Substitutions in a minibinder against a hydrogenase maturation endopeptidase

The target was a HyaD/HybD family hydrogenase maturation endopeptidase from a Nitrospinota bacterium, possibly one domain of the full protein. The site comprised a strand and the helices and loops around it.

Target sequence: MEDRQTWKGRHHGDNKRNQTDALQEAEINASFSVLGIGNILLKDDGAGVRALELLQTRGLPGNIRLVDVGTTIYHTMGIISEAEKLIVLDAVRLDNAPGTVYKFDSEEFKSKIPRKASSHEMGVLDALSILRLSGQNVPEVVIIGVEPKEYGSWGEELSPEVSASVPAMADKAMEQLKSWGAI

Starting binder, 69 residues: MPPRISPLPRHTPDGLVRYVVLSDRRSGARKRMRFRLTSDDPAGRLAELLAAGREISRAYDQFVADLAQ

The two are predicted to dock like this:
């Protein structure tokens, strides 16, 4: 007796011209998520979270979920499975110049990551694999990464090179969200 | 400006307690949620994490709706 059926008066007002409302409802139900990954106390390791923070200031609609994962990717597996489309913001070590910005789908990312990526990068791929093998929803994933410089010691400041590239990460995330029709 | 989910896991002697904070910087609104992960079995832990994800998703949608006034 939940009065979702009360919008049955909707059989009169629910015409084809309500596509905009349906899209807004689908977007509010969090089809789109953006994860910021990394430890902000370890310098450039926190770059993904910093990019998430900058993205948050860009006036995104509320149907786009912004998730500060930190380093607890395993514990966010349920959040991942609730998304239909997912952006991951992360520091990605591919031995290019610090501050290099990357954009990959999940298959490209899998083929590119170093075997010694035992940190949060492998956590994302592991989470997707576990969800797939368990018959759960697996979102479409885009990874937007930045090459770190300093990440082996305590500190909250990004290196200048990585700091200068955080806006580009946010821009690429905005472009992807637009391409998906989320904005 | 969309709100933000910030999970904060904590360990206790009898299990892993996970806190999730929904927050909106502009209004200062916050909602804290608490989940206990108790299963020793990998399938049970996955089920707990999936259930938590569904609850967080519902709470997020409600949090956004509450801010939209």
């Amino acid at each position: 007796m939940e009065d979702r059926q009360t919008w049955k008066g909707r059989h009169h007002g629910d015409n084809k011209r309500n596509q905009t409302d349906a899209l807004q409802e689908a977007e509010i139900n969090a089809s789109f998520s953006v994860l910021g990954i990394g430890n902000i106390l370890l310098k450039d390791d926190g770059a993904g979270v910093r990019a998430l923070e900058l993205l948050q200031t860009r006036g995104l609609p509320g149907n786009i979920r912004l998730v500060d994962v930190g380093t607890t990717i395993y514990h966010t597996m349920g959040i991942i499975s609730e998304a239909e489309k997912l952006i991951v913001l992360d520091a990605v070590r591919l031995d290019n110049a610090p501050g290099t910005v990357y954009k990959f789908d999940s298959e490209e990312f899998k083929s590119k990551i170093p075997r010694k990526a035992s940190s949060h990068e492998m956590g994302v791929l592991d989470a997707l694999s576990i969800l797939r093998l368990s018959g759960q929803n697996v979102p479409e994933v885009v990874i937007i990464g930045v090459e770190p410089k300093e990440y082996g010691s305590w500190g909250e400041e990004l290196s200048p090179e990585v700091s200068a590239s955080v806006p580009a990460m946010a821009d690429k995330a905005m472009e992807q969200l637009k391409s998906w029709g989320a904005i | 400006m969309p709100p933000r989910i910030s999970p904060l896991p904590r360990h206790t002697p009898d299990g892993l307690v996970r806190y999730v904070v929904l927050s909106d910087r502009r209004s200062g609104a916050r909602k804290r949620m608490r989940f206990r992960l108790t299963s020793d079995d990998p399938a049970g832990r996955l089920a707990e994490l999936l259930a938590a994800g569904r609850e967080i998703s519902r709470a997020y949608d409600q949090f956004v709706a509450d801010l939209a006034q």

All structures and effects described here came from computation, with none measured by experiment. At the start, the binder's N-terminal segment ran along the target's Leu66 to Asp68 strand, while its helix lay against target residues including Tyr74, Ile79, Glu82 and Arg65. Each mutant was built on the best design so far, the incumbent, and compared with it. Substitutions always refer to the binder.

The first mutant was R4V/L8M/H11Y/Y60W. Loop residue Arg4 had formed salt bridges with target Glu53 and Asp68, and strand residues Leu8 and His11 had no steady contacts. Helix residue Tyr60 had rested on target Arg65 and hydrogen-bonded to the Ile64 backbone. For this variant we'd expect stronger binding, and it became the incumbent. Val4 kept only a contact with target Gln56, Met8 and Tyr11 stayed unengaged, and Trp60 lay on target Arg65 while bonding to the Gly62 backbone. The larger ring may have helped, but no substitution was isolated.

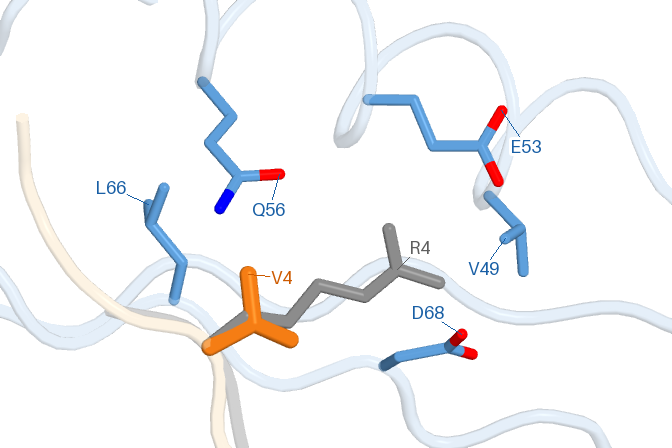
R4V near target Glu53, Gln56 and Asp68, with the old side chain gray, the new one orange and target residues blue. Each close-up shows one of several predicted models, with close polar atoms joined by dashes; the text counts only contacts that most of the models share.

P3E/I5T changed the N-terminal loop. Pro3 had grazed target Gln56 and Leu66, while Ile5 had lain against target Arg65 and Val67 and paired its backbone with Leu66 and Asp68. Predicted engagement was sharply reduced, and the binder could not be placed reliably. In this arrangement, the smaller, more polar threonine may have covered target Val67 poorly, though losing the rigid proline could also have mattered.

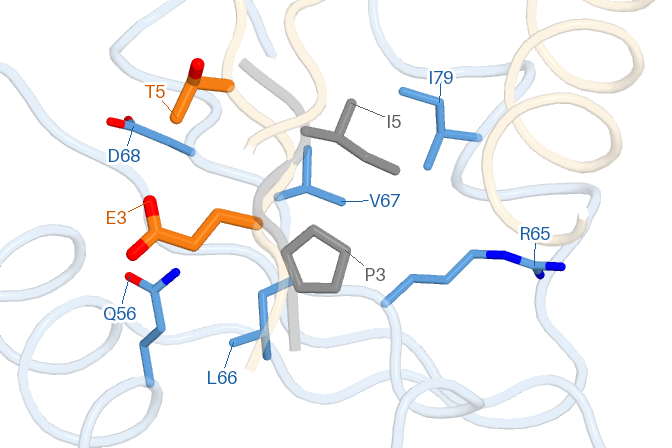
I5T and P3E, overlaid on the incumbent's pose, near target Gln56, Leu66 and Val67.

In L37F/W60Y, loop residue Leu37 had only brushed target His75, and Trp60 had covered target Arg65. The computed change in binding was a decrease. Phe37 found no steady partner, and Tyr60 bonded to the backbones of target Gly62 and Ile64. Added hydrogen bonding was evidently not enough, which fit a preference for tryptophan's broader surface without proving it.

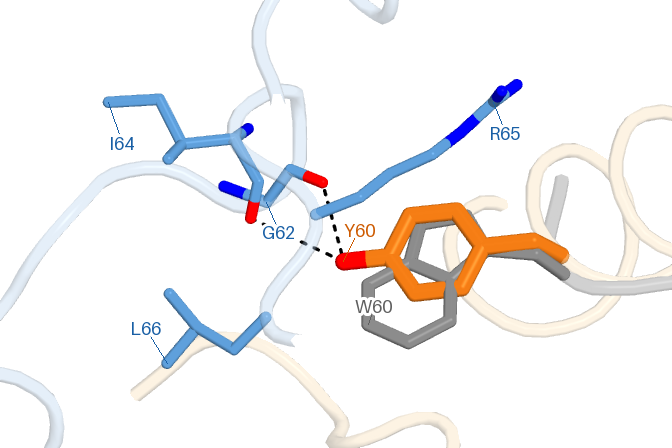
W60Y beside target Gly62, Ile64 and Arg65.

P9L/D61W replaced strand residue Pro9, which had touched target Thr72, and helix residue Asp61, which had formed a salt bridge with target Arg65. Modelled binding worsened greatly, leaving no trustworthy complex. Trading a complementary charge for a bulky ring was a plausible cause, although Leu9 could not be cleared.

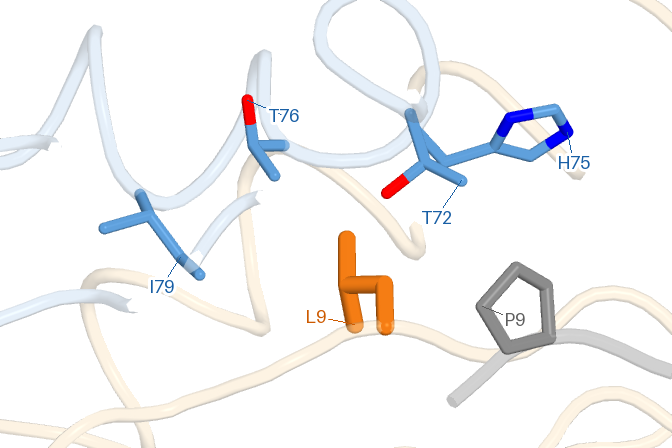
P9L, superimposed on the incumbent's pose, near target Thr72, His75 and Thr76.

Next came P7Q/S57L. Strand residue Pro7 had sat against target Val67, and helix residue Ser57 had hydrogen-bonded to target Glu82. The prediction for complex formation was a loss. Gln7 bonded to target Thr76, Leu57 touched target Arg65, Ile79 and Glu82, and binder Ile5 came off target Arg65. Leucine may have been a poor fit between charged side chains, where serine had offered a hydroxyl.

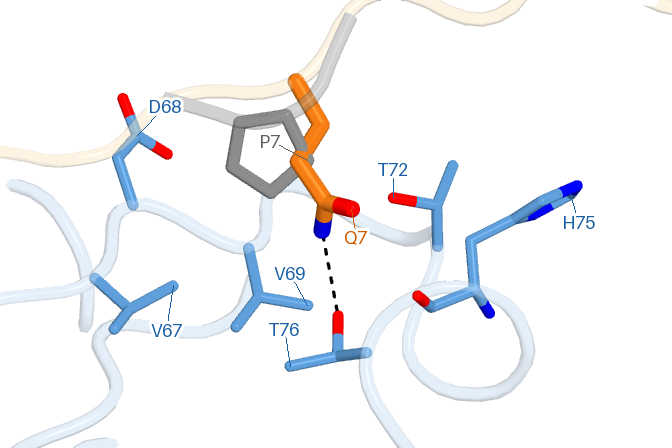
P7Q near target Val67, Thr72 and Thr76.

R45H/G53A altered helix positions with only glancing contacts, Arg45 with target Tyr74 and Gly53 with target Gly78, Ile79 and Glu82. Predicted engagement waned drastically, with no dependable placement. Glycine often lets helices approach closely, so even a methyl group might have crowded the target, but His45 was not tested separately.

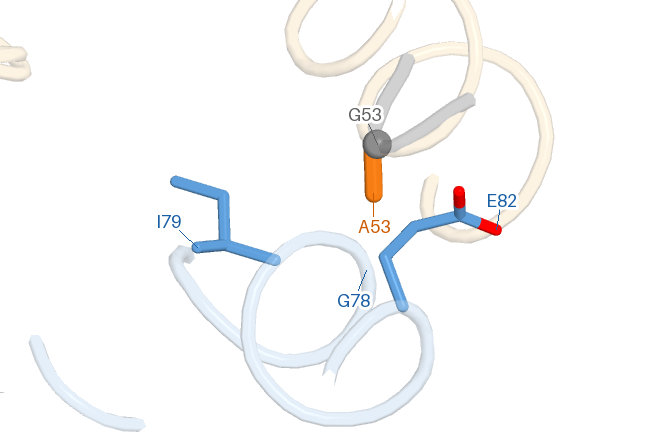
G53A, drawn on the incumbent's pose, facing target Gly78, Ile79 and Glu82.

In S6N/P9I, loop residue Ser6 had skimmed target Asp68, and Pro9 had touched target Thr72. We'd expect this mutant to bind more strongly, and it became the incumbent. The pose shifted: Ile9 took over Ile5's role, lying against target Arg65 and Val67 and pairing with the Leu66 and Asp68 backbones. Asn6 hydrogen-bonded to target Gln56. Binder Pro2 moved to target Asn63, Pro3 to Gly62 and Val4 to Gly59.

In effect, the segment had slid four residues along the target. Unlike proline, isoleucine has a backbone NH to donate, and its branched side chain favors strands. That probably supported the new register, although the earlier leucine also offered an NH, so side-chain shape or the accompanying substitutions must have mattered too.

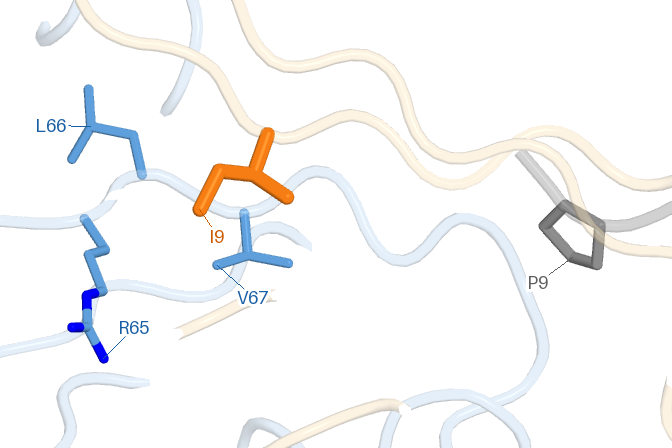
P9I beside target Arg65, Leu66 and Val67, with the old binder laid onto the new pose.

V4E/I56Y replaced Val4, now against target Gly59 and Leu60, and helix residue Ile56, which had rested on target Ile79. Computed engagement was greatly reduced, and no convincing pose emerged. Glutamate would have brought charge to a largely nonpolar contact, and tyrosine may have been too large between the helices.

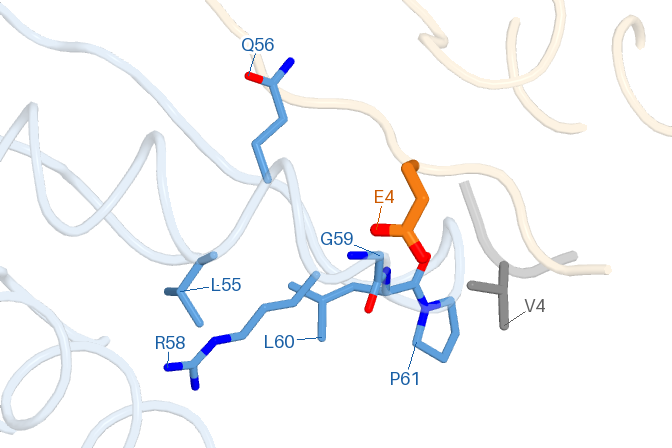
V4E, overlaid on the incumbent's pose, near target Gly59, Leu60 and Pro61.

In R10E/Y11F/R45K/L50Y, strand residue Arg10 had formed a salt bridge with target Asp68. Tyr11 had covered target Val67, Thr76 and Ile79 and paired with the Asp68 backbone. Arg45 had grazed target Tyr74, and helix residue Leu50 had touched target Gln136. Predicted binding decreased. The pose moved, Glu10 hardly reached target Asp68, and Phe11 kept its side-chain contacts but lost the backbone pairing. Lys45 remained marginal, while Tyr50 added target Met77, Leu131 and Ser134. The charge reversal beside target Asp68 and lost N-terminal contacts probably outweighed those additions.

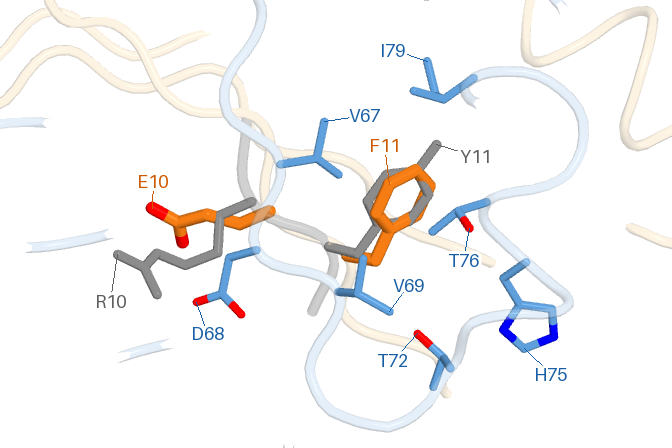
Y11F and R10E near target Val67, Asp68, Thr76 and Ile79.

P3A/R45E/L46N/R54H came next. Pro3 had made a backbone bond with target Gly62. On the helix, Arg45 had brushed target Tyr74, Leu46 had lain on Met77, and Arg54 on Glu82. Modelled binding worsened severely, and the docking became uncertain. Placing polar asparagine against methionine was one plausible cost among several.

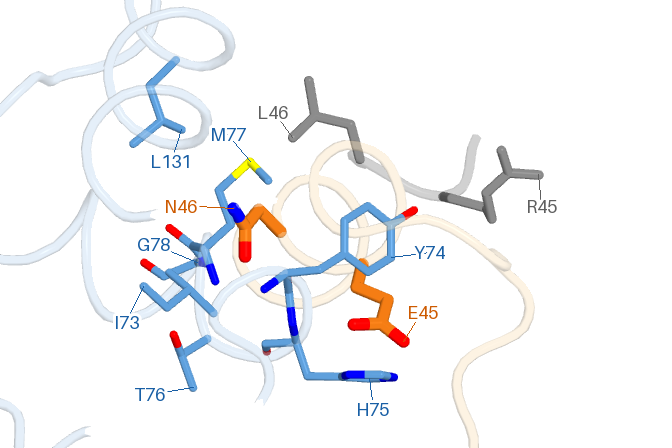
L46N and R45E, set on the incumbent's pose, near target Tyr74 and Met77.

In I5Y/Y11E/L49F/R54M, Ile5 had paired with the target Leu60 backbone and touched Gly62, and Tyr11 had covered target Val67, Thr76 and Ile79. Helix residue Leu49 had met target Tyr74 and His75, and Arg54 had met target Glu82. The prediction was a large loss, without a credible complex. Glutamate on the mostly nonpolar patch beneath Tyr11 looked especially costly, though the others could have contributed.

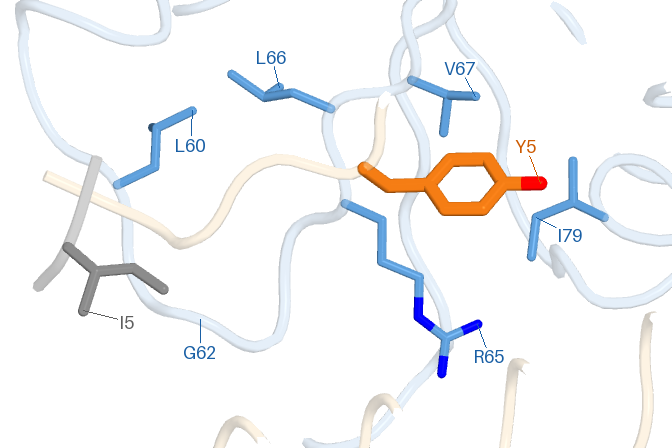
I5Y, superimposed on the incumbent's pose, near target Leu60 and Gly62.

M1L/M8N replaced the terminal Met1, which had no steady contact, and Met8, which by now lay against target Leu52 and Gln56. Computed engagement waned. Neither new residue held onto the target, the pose shifted, and binder Pro2, Pro3 and Ile5 lost contacts with target Gly62 or Asn63. Asparagine was probably too short and polar to replace methionine's hydrophobic anchoring.

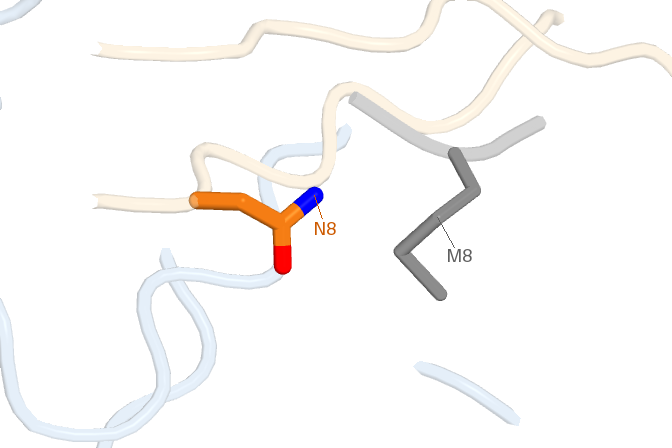
M8N, with the old binder laid onto the new pose and no target residue near enough to draw.

I5T/P7A changed Ile5, beside target Leu60 and Gly62, and Pro7, which had rested on target Leu60 and Leu66. We'd expect stronger binding here, and this mutant became the incumbent. Thr5 kept the backbone bond to target Leu60, while Ala7 made only faint contact. Binder Val4 reached target Pro61, Met8 reached Glu53 and Arg25 bonded to Thr57, although binder Ser57 lost its bonds to target Arg65. Removing the proline may have let the segment settle. I5T had appeared in a much weaker predicted binder earlier, but with a different partner substitution and while position 5 still covered target Val67.

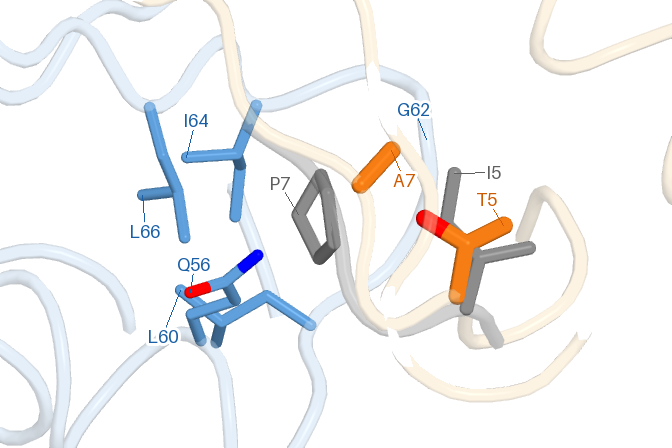
I5T and P7A near target Gln56, Leu60, Gly62 and Leu66.

In V4L/R25A/R54A/S57D, Val4 had touched target Gly59, Leu60 and Pro61, and loop residue Arg25 had bonded to target Gln56 and Thr57. Arg54 and Ser57 had both contacted target Glu82. Predicted engagement was comparable, so the incumbent stayed. Leu4 kept valine's contacts, while both alanines largely lost touch. Asp57 formed a salt bridge with target Arg65 but sat near the like charge of target Glu82. Gains and losses may have cancelled.

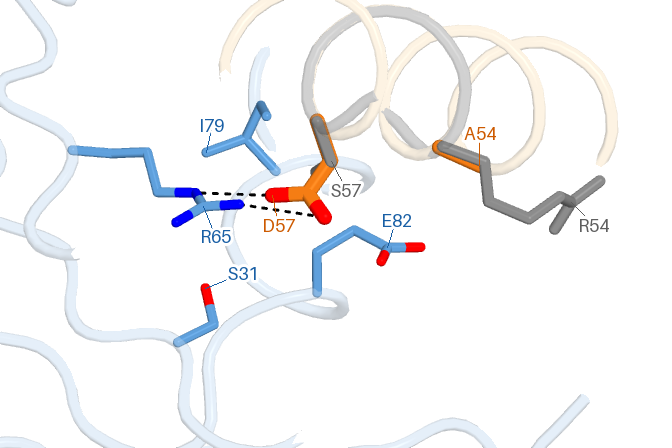
S57D and R54A near target Arg65, Ile79 and Glu82.

P2N/R25N/L49I/W60E replaced Pro2, against target Asn63, and Arg25, bonded to target Gln56 and Thr57. It also changed Leu49, on target Tyr74 and His75, and Trp60, on target Arg65. Computed binding decreased steeply, and no reliable pose remained. Since Arg25 had just proved expendable in another combination, suspicion fell more on the rest, particularly the loss of Trp60's ring.

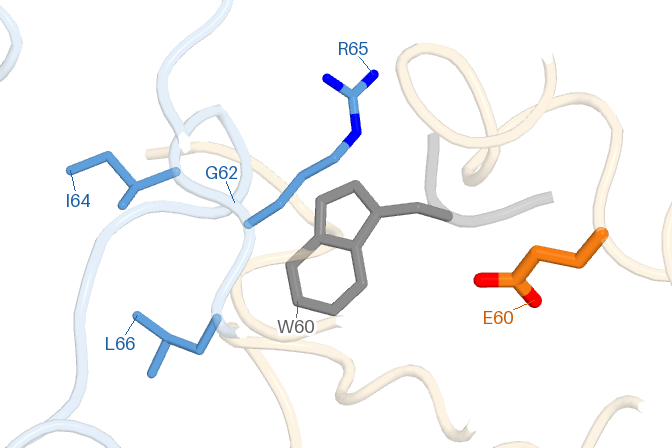
W60E, drawn on the incumbent's pose, beside target Gly62 and Arg65.

In V4R/R18L, Val4 had lain on target Gly59, Leu60 and Pro61, while loop residue Arg18 had no steady contact. Modelled binding worsened greatly, with the placement left in doubt. Arginine had formed salt bridges from position 4 originally, but after the register shift it would probably have faced a nonpolar loop. An effect of Leu18 on the binder's fold was also possible.

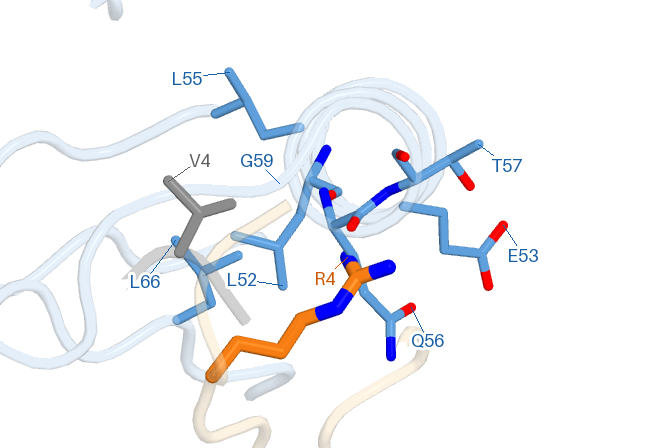
V4R, overlaid on the incumbent's pose, near target Leu55, Gln56 and Gly59.

The best design overall carried R4V/I5T/S6N/P7A/L8M/P9I/H11Y/Y60W. It had a confidently modelled interface and was predicted to bind far better than the start.

Final binder: MPPVTNAMIRYTPDGLVRYVVLSDRRSGARKRMRFRLTSDDPAGRLAELLAAGREISRAWDQFVADLAQ

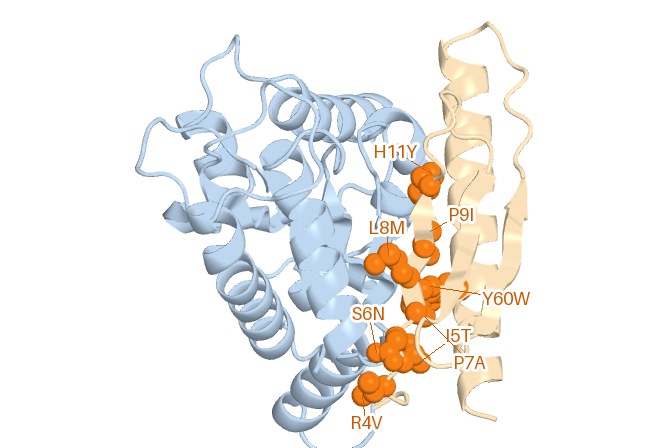
The final complex, with the target pale blue, the binder pale orange and side chains changed from the start as orange spheres.

The predictions favored a binder that paired its backbone with the target's Leu66 to Asp68 strand and continued along the Gly59 to Asn63 loop. That meant valine or leucine at binder position 4, methionine at 8 against target Leu52, and isoleucine at 9 over target Val67. Arg10 complemented target Glu53 and Asp68, and Tyr11 covered target Val67, Thr76 and Ile79. On the binder's helix, they favored Trp60 and Asp61 around target Arg65, a small polar residue at 57, and keeping Leu49, Gly53 and Ile56.

Predicted losses accompanied charge at binder positions 4 or 11, acid at 10, a short polar residue at 8, and added bulk at 53 or 56. Because substitutions always came in groups, these preferences remained inferences, and those near the N-terminus depended on the strand's register.